Tuning a minibinder against a HotDog thioesterase domain

The starting design was a 91-residue minibinder that laid two strands against a HotDog ACOT-type domain-containing protein from an unclassified Acidovorax.

Target sequence: MDTENIPAPGDGLQTVLRTIPMPADLGIGGQIPIGWVLAQLDQAGAVLPGGHFSRNVALVQIDAIEIEAMPRLGDFVTFRARLLDAGTEHARVEVQALRTSRGGQGQEQGLEQEQEQEQEQEQILRTCLVYVPLPAEDSTPD

Starting binder: HHRSGRGRYRLNVAVIPFRSRSPDGRRVYRPLYIPIGSDDPDFEPPTDEEIWQYILSNADSEEQARRMFAYFQENYGEKARRYRAEAAARR

The two are predicted to dock like this:
Amino acid sequence: MDTENIPAPGDGLQTVLRTIPMPADLGIGGQIPIGWVLAQLDQAGAVLPGGHFSRNVALVQIDAIEIEAMPRLGDFVTFRARLLDAGTEHARVEVQALRTSRGGQGQEQGLEQEQEQEQEQEQILRTCLVYVPLPAEDSTPD
Amino acid sequence: HHRSGRGRYRLNVAVIPFRSRSPDGRRVYRPLYIPIGSDDPDFEPPTDEEIWQYILSNADSEEQARRMFAYFQENYGEKARRYRAEAAARR
């Protein structure tokens, strides 16, 4: 196999979190609220900075977010990330969120079992976050 | 509005750091996220009173809520006021 046939990673982002909105996550209008997405974004964004600092991190900034789609109940939501700039005092991370619609009614109506090939993948958002390592607060002794 | 044909929009979010107590008494880092601006015509930027009430409902104490609100005003207050003015002008 030649290296030319290996799919390039494209954008350098790696999967850091996969999650599924649950019925308990629905807001008053029966939709997944933006607050749920922002909480997942923070959790996902912390993964690479946490590895970089080897300790807990705190989100201190979210760049303006372009929202292109909202997740729905039944979607898989995938967060992909890469470190942009990381030093000893802060880390900047780029994060992309994608929704994957199963299209699947389960087994009842959809007799087409190509749901994996027919899944629609759509970008929810893309943004940059800034994290700092947590100081003595997380090391407070009992 | 519930159709997936919603156009793309830009969202500006304030991040307010704080630590809260979990039910078992441990202090955990849990920042508060407040959308304060958007070019989505359906987005209504929150007023200072709405922001205060949201902070107060999430804080461990009124004293902590005051510090969180002061942090918000120092870092986001001018932007939030501008976003409210821009949204009002679109109506």
């Amino acid at each position: 196999m030649d290296t030319e046939n290996i799919p390039a990673p494209g954008d350098g982002l790696q999967t850091v979190l996969r999650t599924i909105p649950m019925p308990a996550d629905l807001g008053i209008g029966g939709q997944i609220p933006i607050g749920w997405v922002l909480a997942q974004l923070d959790q996902a964004g912390a993964v690479l900075p946490g590895g970089h600092f080897s300790r807990n991190v705190a989100l201190v900034q979210i760049d303006a977010i372009e929202i292109e789609a909202m997740p729905r109940l039944g979607d898989f939501v995938t967060f992909r990330a890469r470190l942009l700039d990381a030093g000893t005092e802060h880390a900047r991370v780029e994060v992309q969120a994608l929704r994957t619609s199963r299209g699947g009614q389960g087994q009842e109506q959809g007799l087409e079992q190509e749901q994996e090939q027919e899944q629609e993948q759509e970008q929810i958002l893309r943004t940059c976050l800034v994290y700092v390592p947590l100081p003595a607060e997380d090391s407070t002794p009992d | 509005h519930h159709r997936s044909g919603r156009g793309r929009y830009r969202l500006n979010v304030a991040v307010i750091p704080f630590r809260s107590r979990s039910p078992d008494g441990r202090r955990v880092y849990r920042p508060l996220y407040i959308p304060i601006g958007s070019d989505d015509p359906d987005f209504e930027p929150p007023t200072d009173e709405e922001i205060w009430q949201y902070i107060l409902s999430n804080a461990d104490s009124e004293e902590q809520a005051r510090r969180m609100f002061a942090y918000f005003q120092e870092n986001y207050g001018e932007k939030a006021r501008r976003y409210r003015a821009e949204a009002a002008a679109r109506r």

The binder's first strand paired with a target strand, Tyr9 and Leu11 making backbone hydrogen bonds to target Ile67 and Ile65. Binder Val13 and Val15 rested on a largely hydrophobic surface, while Tyr29 and Tyr33 reached over from the second strand. All structures and binding effects here came from computation, with nothing measured. Each mutant was built on and compared with the reference, the best design up to that point.

Tyr76Phe, in the binder's second helix, was predicted to destabilize the complex severely. The tyrosine had only grazed target Val60, and without its hydroxyl no reliable binding pose emerged. So light a contact did not explain so large an effect.

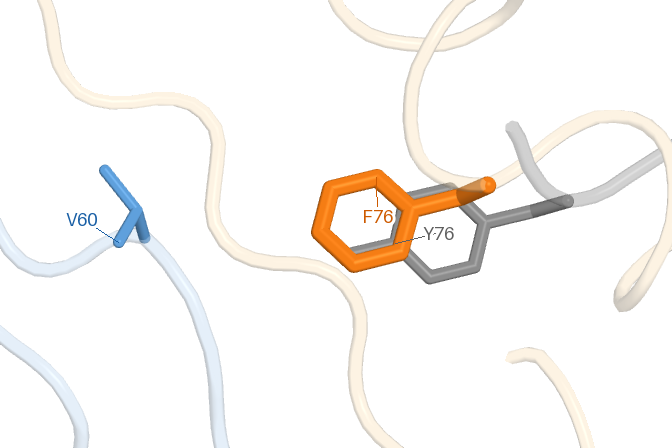
Tyr76Phe near target Val60, with the old side chain gray, the new one orange and target residues blue. Only one of the repeated predictions is pictured each time, with dashes for its possible hydrogen bonds; some don't hold up in repeat predictions, and the text doesn't count them.

Asn12His, on the first strand, left predicted stability about the same. Either side chain merely brushed target Ala64, and a new contact between binder Arg26 and target Pro141 brought no evident benefit.

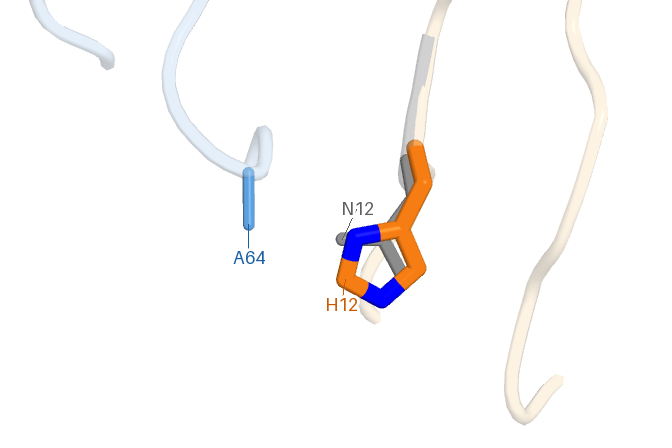
Asn12His beside target Ala64.

Together, Asn12Lys and Tyr29Met were predicted to destabilize the complex greatly, leaving no dependable pose. Tyr29 had lain against target Ala58 and Leu134 and hydrogen-bonded to the backbone of target Leu59. Flexible methionine may have filled that spot poorly, though the lysine could also have been responsible.

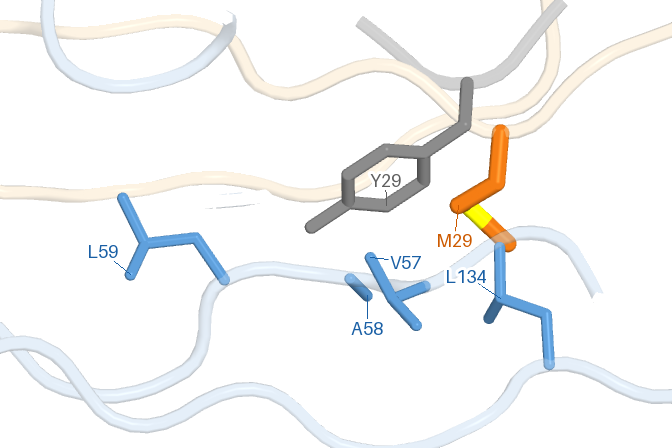
Tyr29Met with target Val57, Ala58, Leu59 and Leu134.

Arg19Tyr with Tyr33Phe was predicted to stabilize the complex and became the reference. Position 19 exchanged a salt bridge to target Glu137 for glancing contact with target Leu134 and Pro135. Position 33 lost its hydrogen bond to target Asp42, kept target Leu38 and Leu59, and gained target Ile62, which binder Val13 released. A nonpolar ring plausibly suited those aliphatic neighbors, but neither replacement could be credited separately.

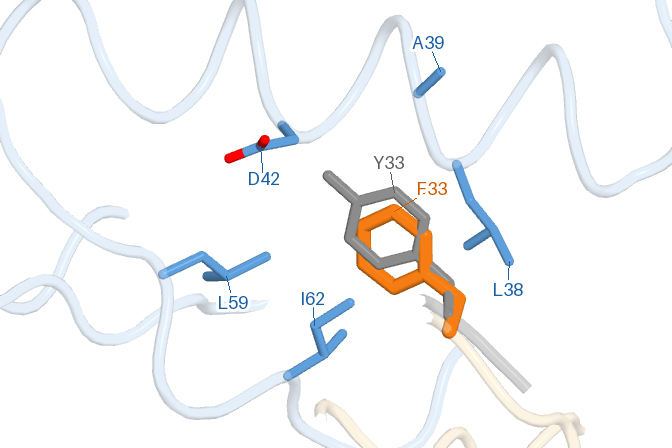
Tyr33Phe among target Leu38, Ala39, Asp42, Leu59 and Ile62.

Leu11Val was predicted to destabilize the complex. The backbone hydrogen bond survived, but the shorter side chain settled against target Ile65 and Ile67 and no longer reached Ile34 on the target's helix. Leucine's extra length seemed to matter.

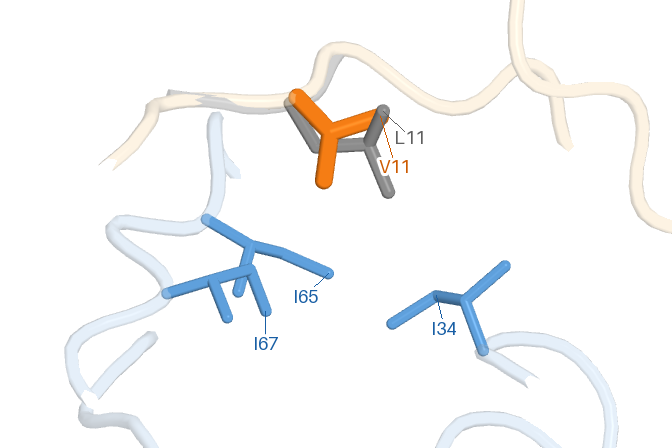
Leu11Val with target Ile34, Ile65 and Ile67.

A large predicted destabilization followed Val15Thr with Arg27Tyr. Val15 had nestled against the target stretch from Leu59 to Ile62, whereas threonine, similar in shape but polar, only skimmed Leu59 and Ile62. Neither residue at binder position 27 made lasting target contact, so position 15 was the likelier cause.

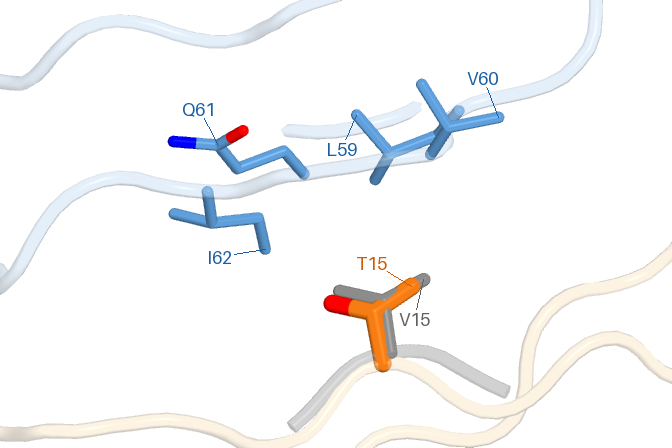
Val15Thr against target Leu59, Val60, Gln61 and Ile62.

Tyr9Lys plus Val15Ala was predicted to destabilize the complex sharply, and no credible pose was found. Lysine replaced a ring that had covered target Ile67, and alanine removed most of valine's bulk. Either could have undermined the first strand's hydrophobic packing.

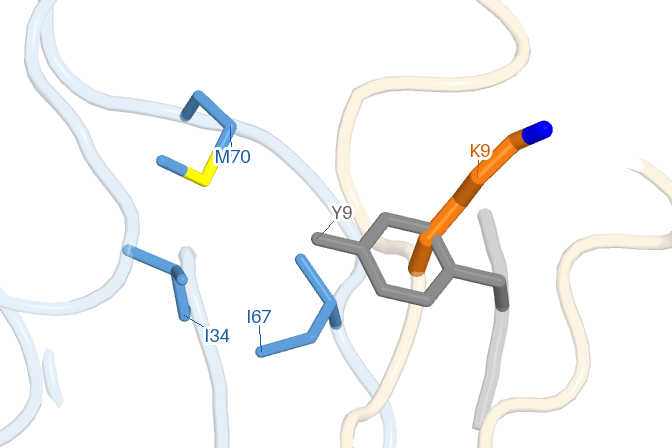
Tyr9Lys laid onto the earlier design's pose, with target Ile34, Ile67 and Met70.

The mutant combining Arg8Lys and Val15Leu was predicted to be far less stable in the complex. In the binder's opening loop, lysine stayed against target Glu68 but lacked the salt bridge that arginine made there in the reference. Leu15 lost target Gln61, and binder Phe33 lost target Ile62, perhaps because the larger leucine disturbed their shared surface.

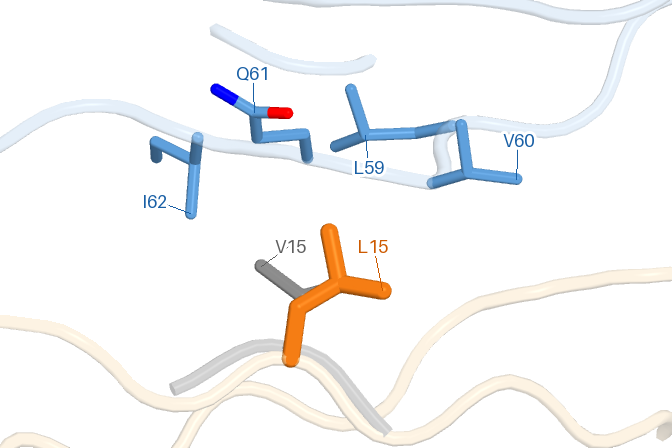
Val15Leu against target Leu59, Val60, Gln61 and Ile62.

Val13Ser with Arg27Ser was also predicted to destabilize the complex heavily. Valine had pressed on target Leu38, but small, polar serine made only faint contact with target Leu38 and Ile62, and binder Phe33 again lost Ile62. Position 27 remained without steady contact, which pointed to the missing hydrophobic bulk at 13.

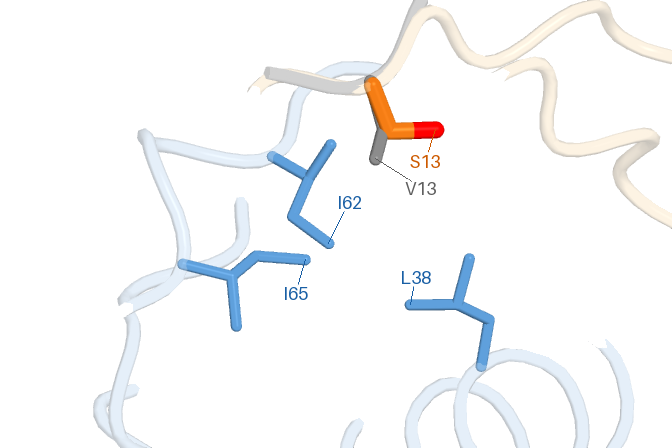
Val13Ser with target Leu38, Ile62 and Ile65.

Val15Ile alone was predicted to destabilize the complex greatly. Isoleucine retained target Leu59, Gln61 and Ile62 but lost target Val60. It is hydrophobic and branched like valine, so the result suggested a snug site with little room for an extra carbon.

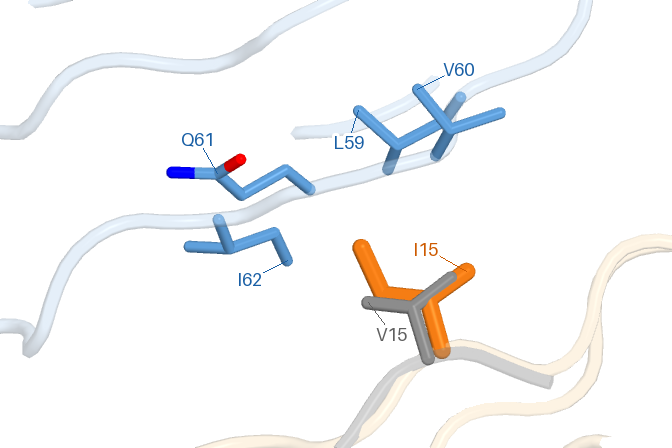
Val15Ile against target Leu59, Val60, Gln61 and Ile62.

For Arg10Asn with Val13Lys, the prediction was a severe destabilization with no trustworthy pose. Arg10 had rested on target Ala64 and formed a salt bridge with target Glu66, which neutral asparagine cannot do. Lysine meanwhile put a charge where valine had met target Leu38, so both replacements were plausible causes.

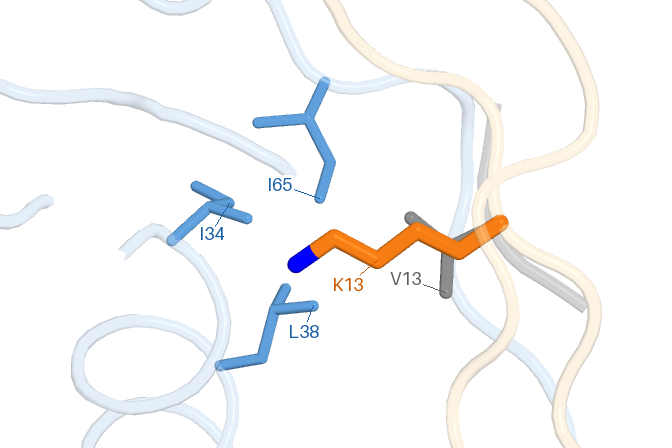
Val13Lys laid onto the earlier design's pose, with target Ile34, Leu38 and Ile65.

Phe33Asp with Tyr76Phe was predicted to destabilize the complex drastically, again without a reliable pose. Aspartate seemed ill suited to the ring's place among target Leu38, Leu59 and Ile62, close to the like charge of target Asp42. However, Tyr76Phe alone had done similar damage to the starting design.

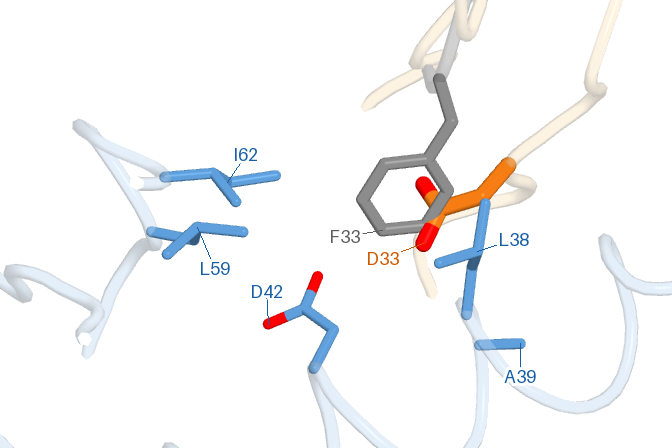
Phe33Asp among target Leu38, Ala39, Asp42, Leu59 and Ile62.

Tyr29Phe with Phe33Tyr was predicted to destabilize the complex strongly. Phe29 still lay on target Ala58 and Leu134 but could not hydrogen-bond to the backbone of target Leu59. Tyr33 regained its bond to target Asp42 and touched target Ala39, giving up target Ile62. These modest shifts did not reveal which replacement mattered more.

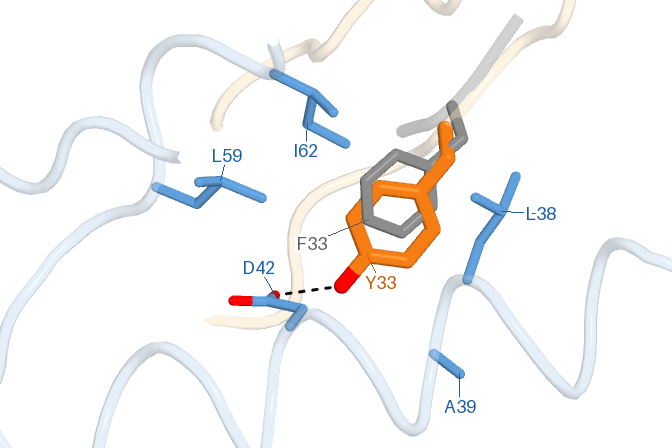
Phe33Tyr among target Leu38, Ala39, Asp42, Leu59 and Ile62.

Pro31Thr, on the second strand, was predicted to stabilize the complex and joined the reference. Proline had scarcely reached target Asp42, whereas threonine hydrogen-bonded to it. The gain probably came from giving that carboxylate a partner, which Phe33 could not provide.

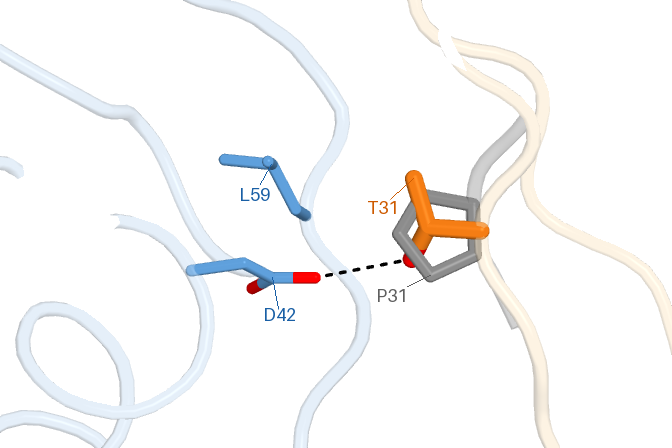
Pro31Thr with target Asp42 and Leu59.

Arg26Pro had little effect on predicted stability and was not kept. Neither residue held a steady contact with the target, consistent with this part of the second strand lying outside the interface.

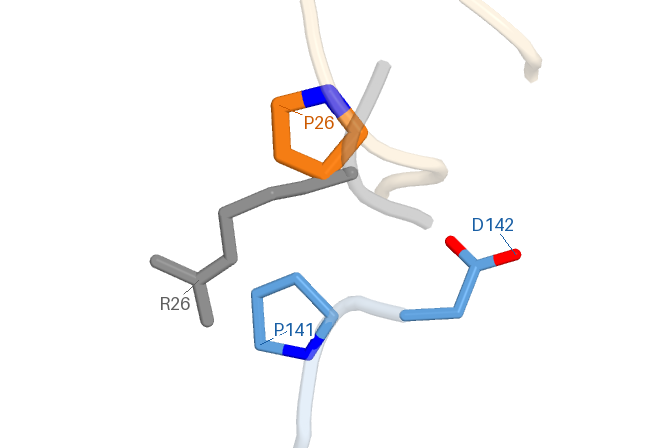
Arg26Pro with target Pro141 and Asp142.

Arg8Tyr with Thr31Phe was predicted to destabilize the complex badly, and no convincing pose remained. Tyrosine removed a positive charge next to target Glu68, while phenylalanine put a bulky ring in place of the hydrogen bond to target Asp42. Their effects could not be separated.

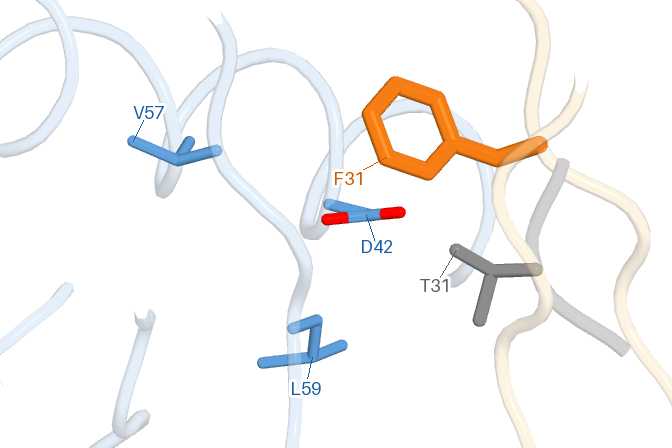
Thr31Phe with target Asp42, Val57 and Leu59.

Predicted stability hardly moved for Arg26Glu with Phe33Tyr, so the reference stood. Position 26 still had no lasting contact. Tyr33 hydrogen-bonded to target Asp42 as binder Thr31 let go of it, and shed target Leu59 and Ile62 as binder Val13 picked up Ile62. This looked like an even trade, with either ring workable at 33 in this setting.

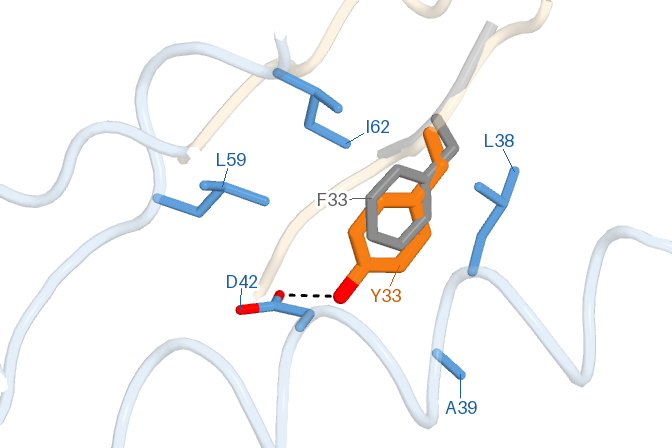
Phe33Tyr with target Leu38, Ala39, Asp42, Leu59 and Ile62.

Tyr29Pro with Tyr83Phe was predicted to stabilize the complex, and both were carried forward. Pro29 kept target Leu134 but lost target Ala58 and the hydrogen bond to target Leu59, while binder Thr31 gained packing against Leu59. That bond was evidently dispensable here, and compact, rigid proline may have let the strand settle differently. Position 83, in the second helix, had no steady target contact with either ring, though an indirect contribution remained possible.

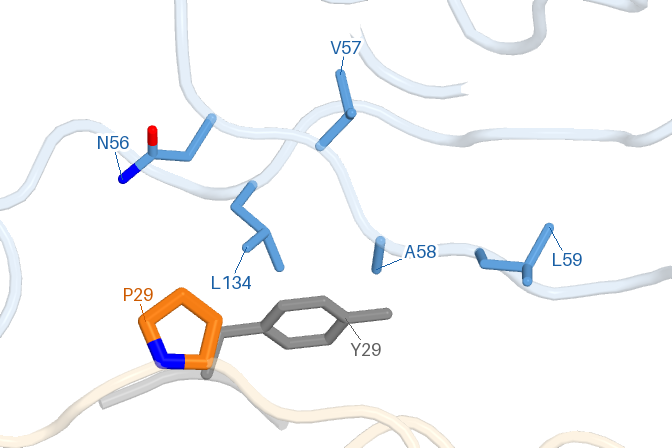
Tyr29Pro with target Asn56, Val57, Ala58, Leu59 and Leu134.

On this reference, Asn12His left the predicted stability of the complex essentially unchanged. Histidine sat more firmly on target Ala64 than asparagine had, but to no apparent advantage, and it was not adopted.

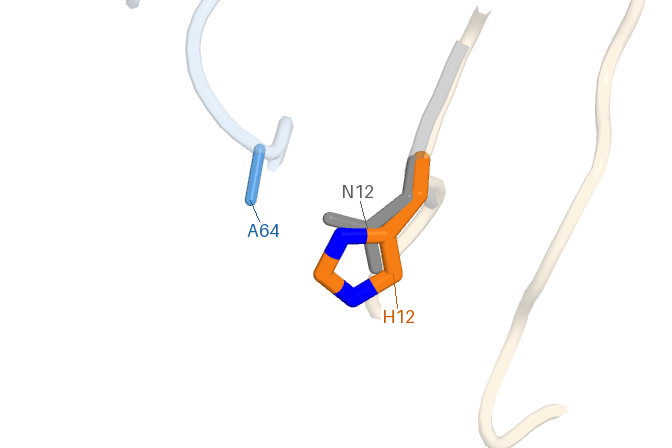
Asn12His next to target Ala64.

The best design overall carried Arg19Tyr, Tyr29Pro, Pro31Thr, Tyr33Phe and Tyr83Phe. It was predicted to form a far more stable complex than the starting design, with a confidently modelled interface. In it, binder Tyr76 hydrogen-bonded to the backbone of target Val60, a possible clue to why losing that hydroxyl had been so costly.

Final binder: HHRSGRGRYRLNVAVIPFYSRSPDGRRVPRTLFIPIGSDDPDFEPPTDEEIWQYILSNADSEEQARRMFAYFQENYGEKARRFRAEAAARR

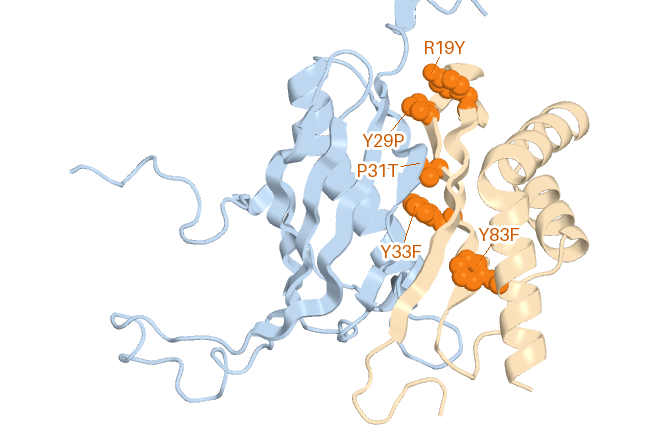
The whole final complex, with the target pale blue, the binder pale orange and side chains that differ from the start as orange spheres.

For this target, the predictions favored a binder strand paired with target Ile65 and Ile67 and lined with hydrophobic side chains of the proper size. Single replacements supported leucine at 11, long enough to reach target Ile34, and valine at 15, fitted against target Leu59 to Ile62. Paired replacements suggested, less firmly, keeping Tyr9 and Val13, along with Arg8 and Arg10 facing target Glu66 and Glu68.

Beyond that strand, the predictions favored a small hydrogen-bond donor at binder position 31 for target Asp42, an aromatic ring at 33 against target Leu38, and tyrosine at 76. Proline at 29 belonged to the best combination, while positions 12 and 26 offered little. The changes to avoid were shortening Leu11, resizing Val15, removing the Tyr76 hydroxyl and, probably, placing polar or charged groups at 13 or 15, an acid at 33 or a bulky ring at 31.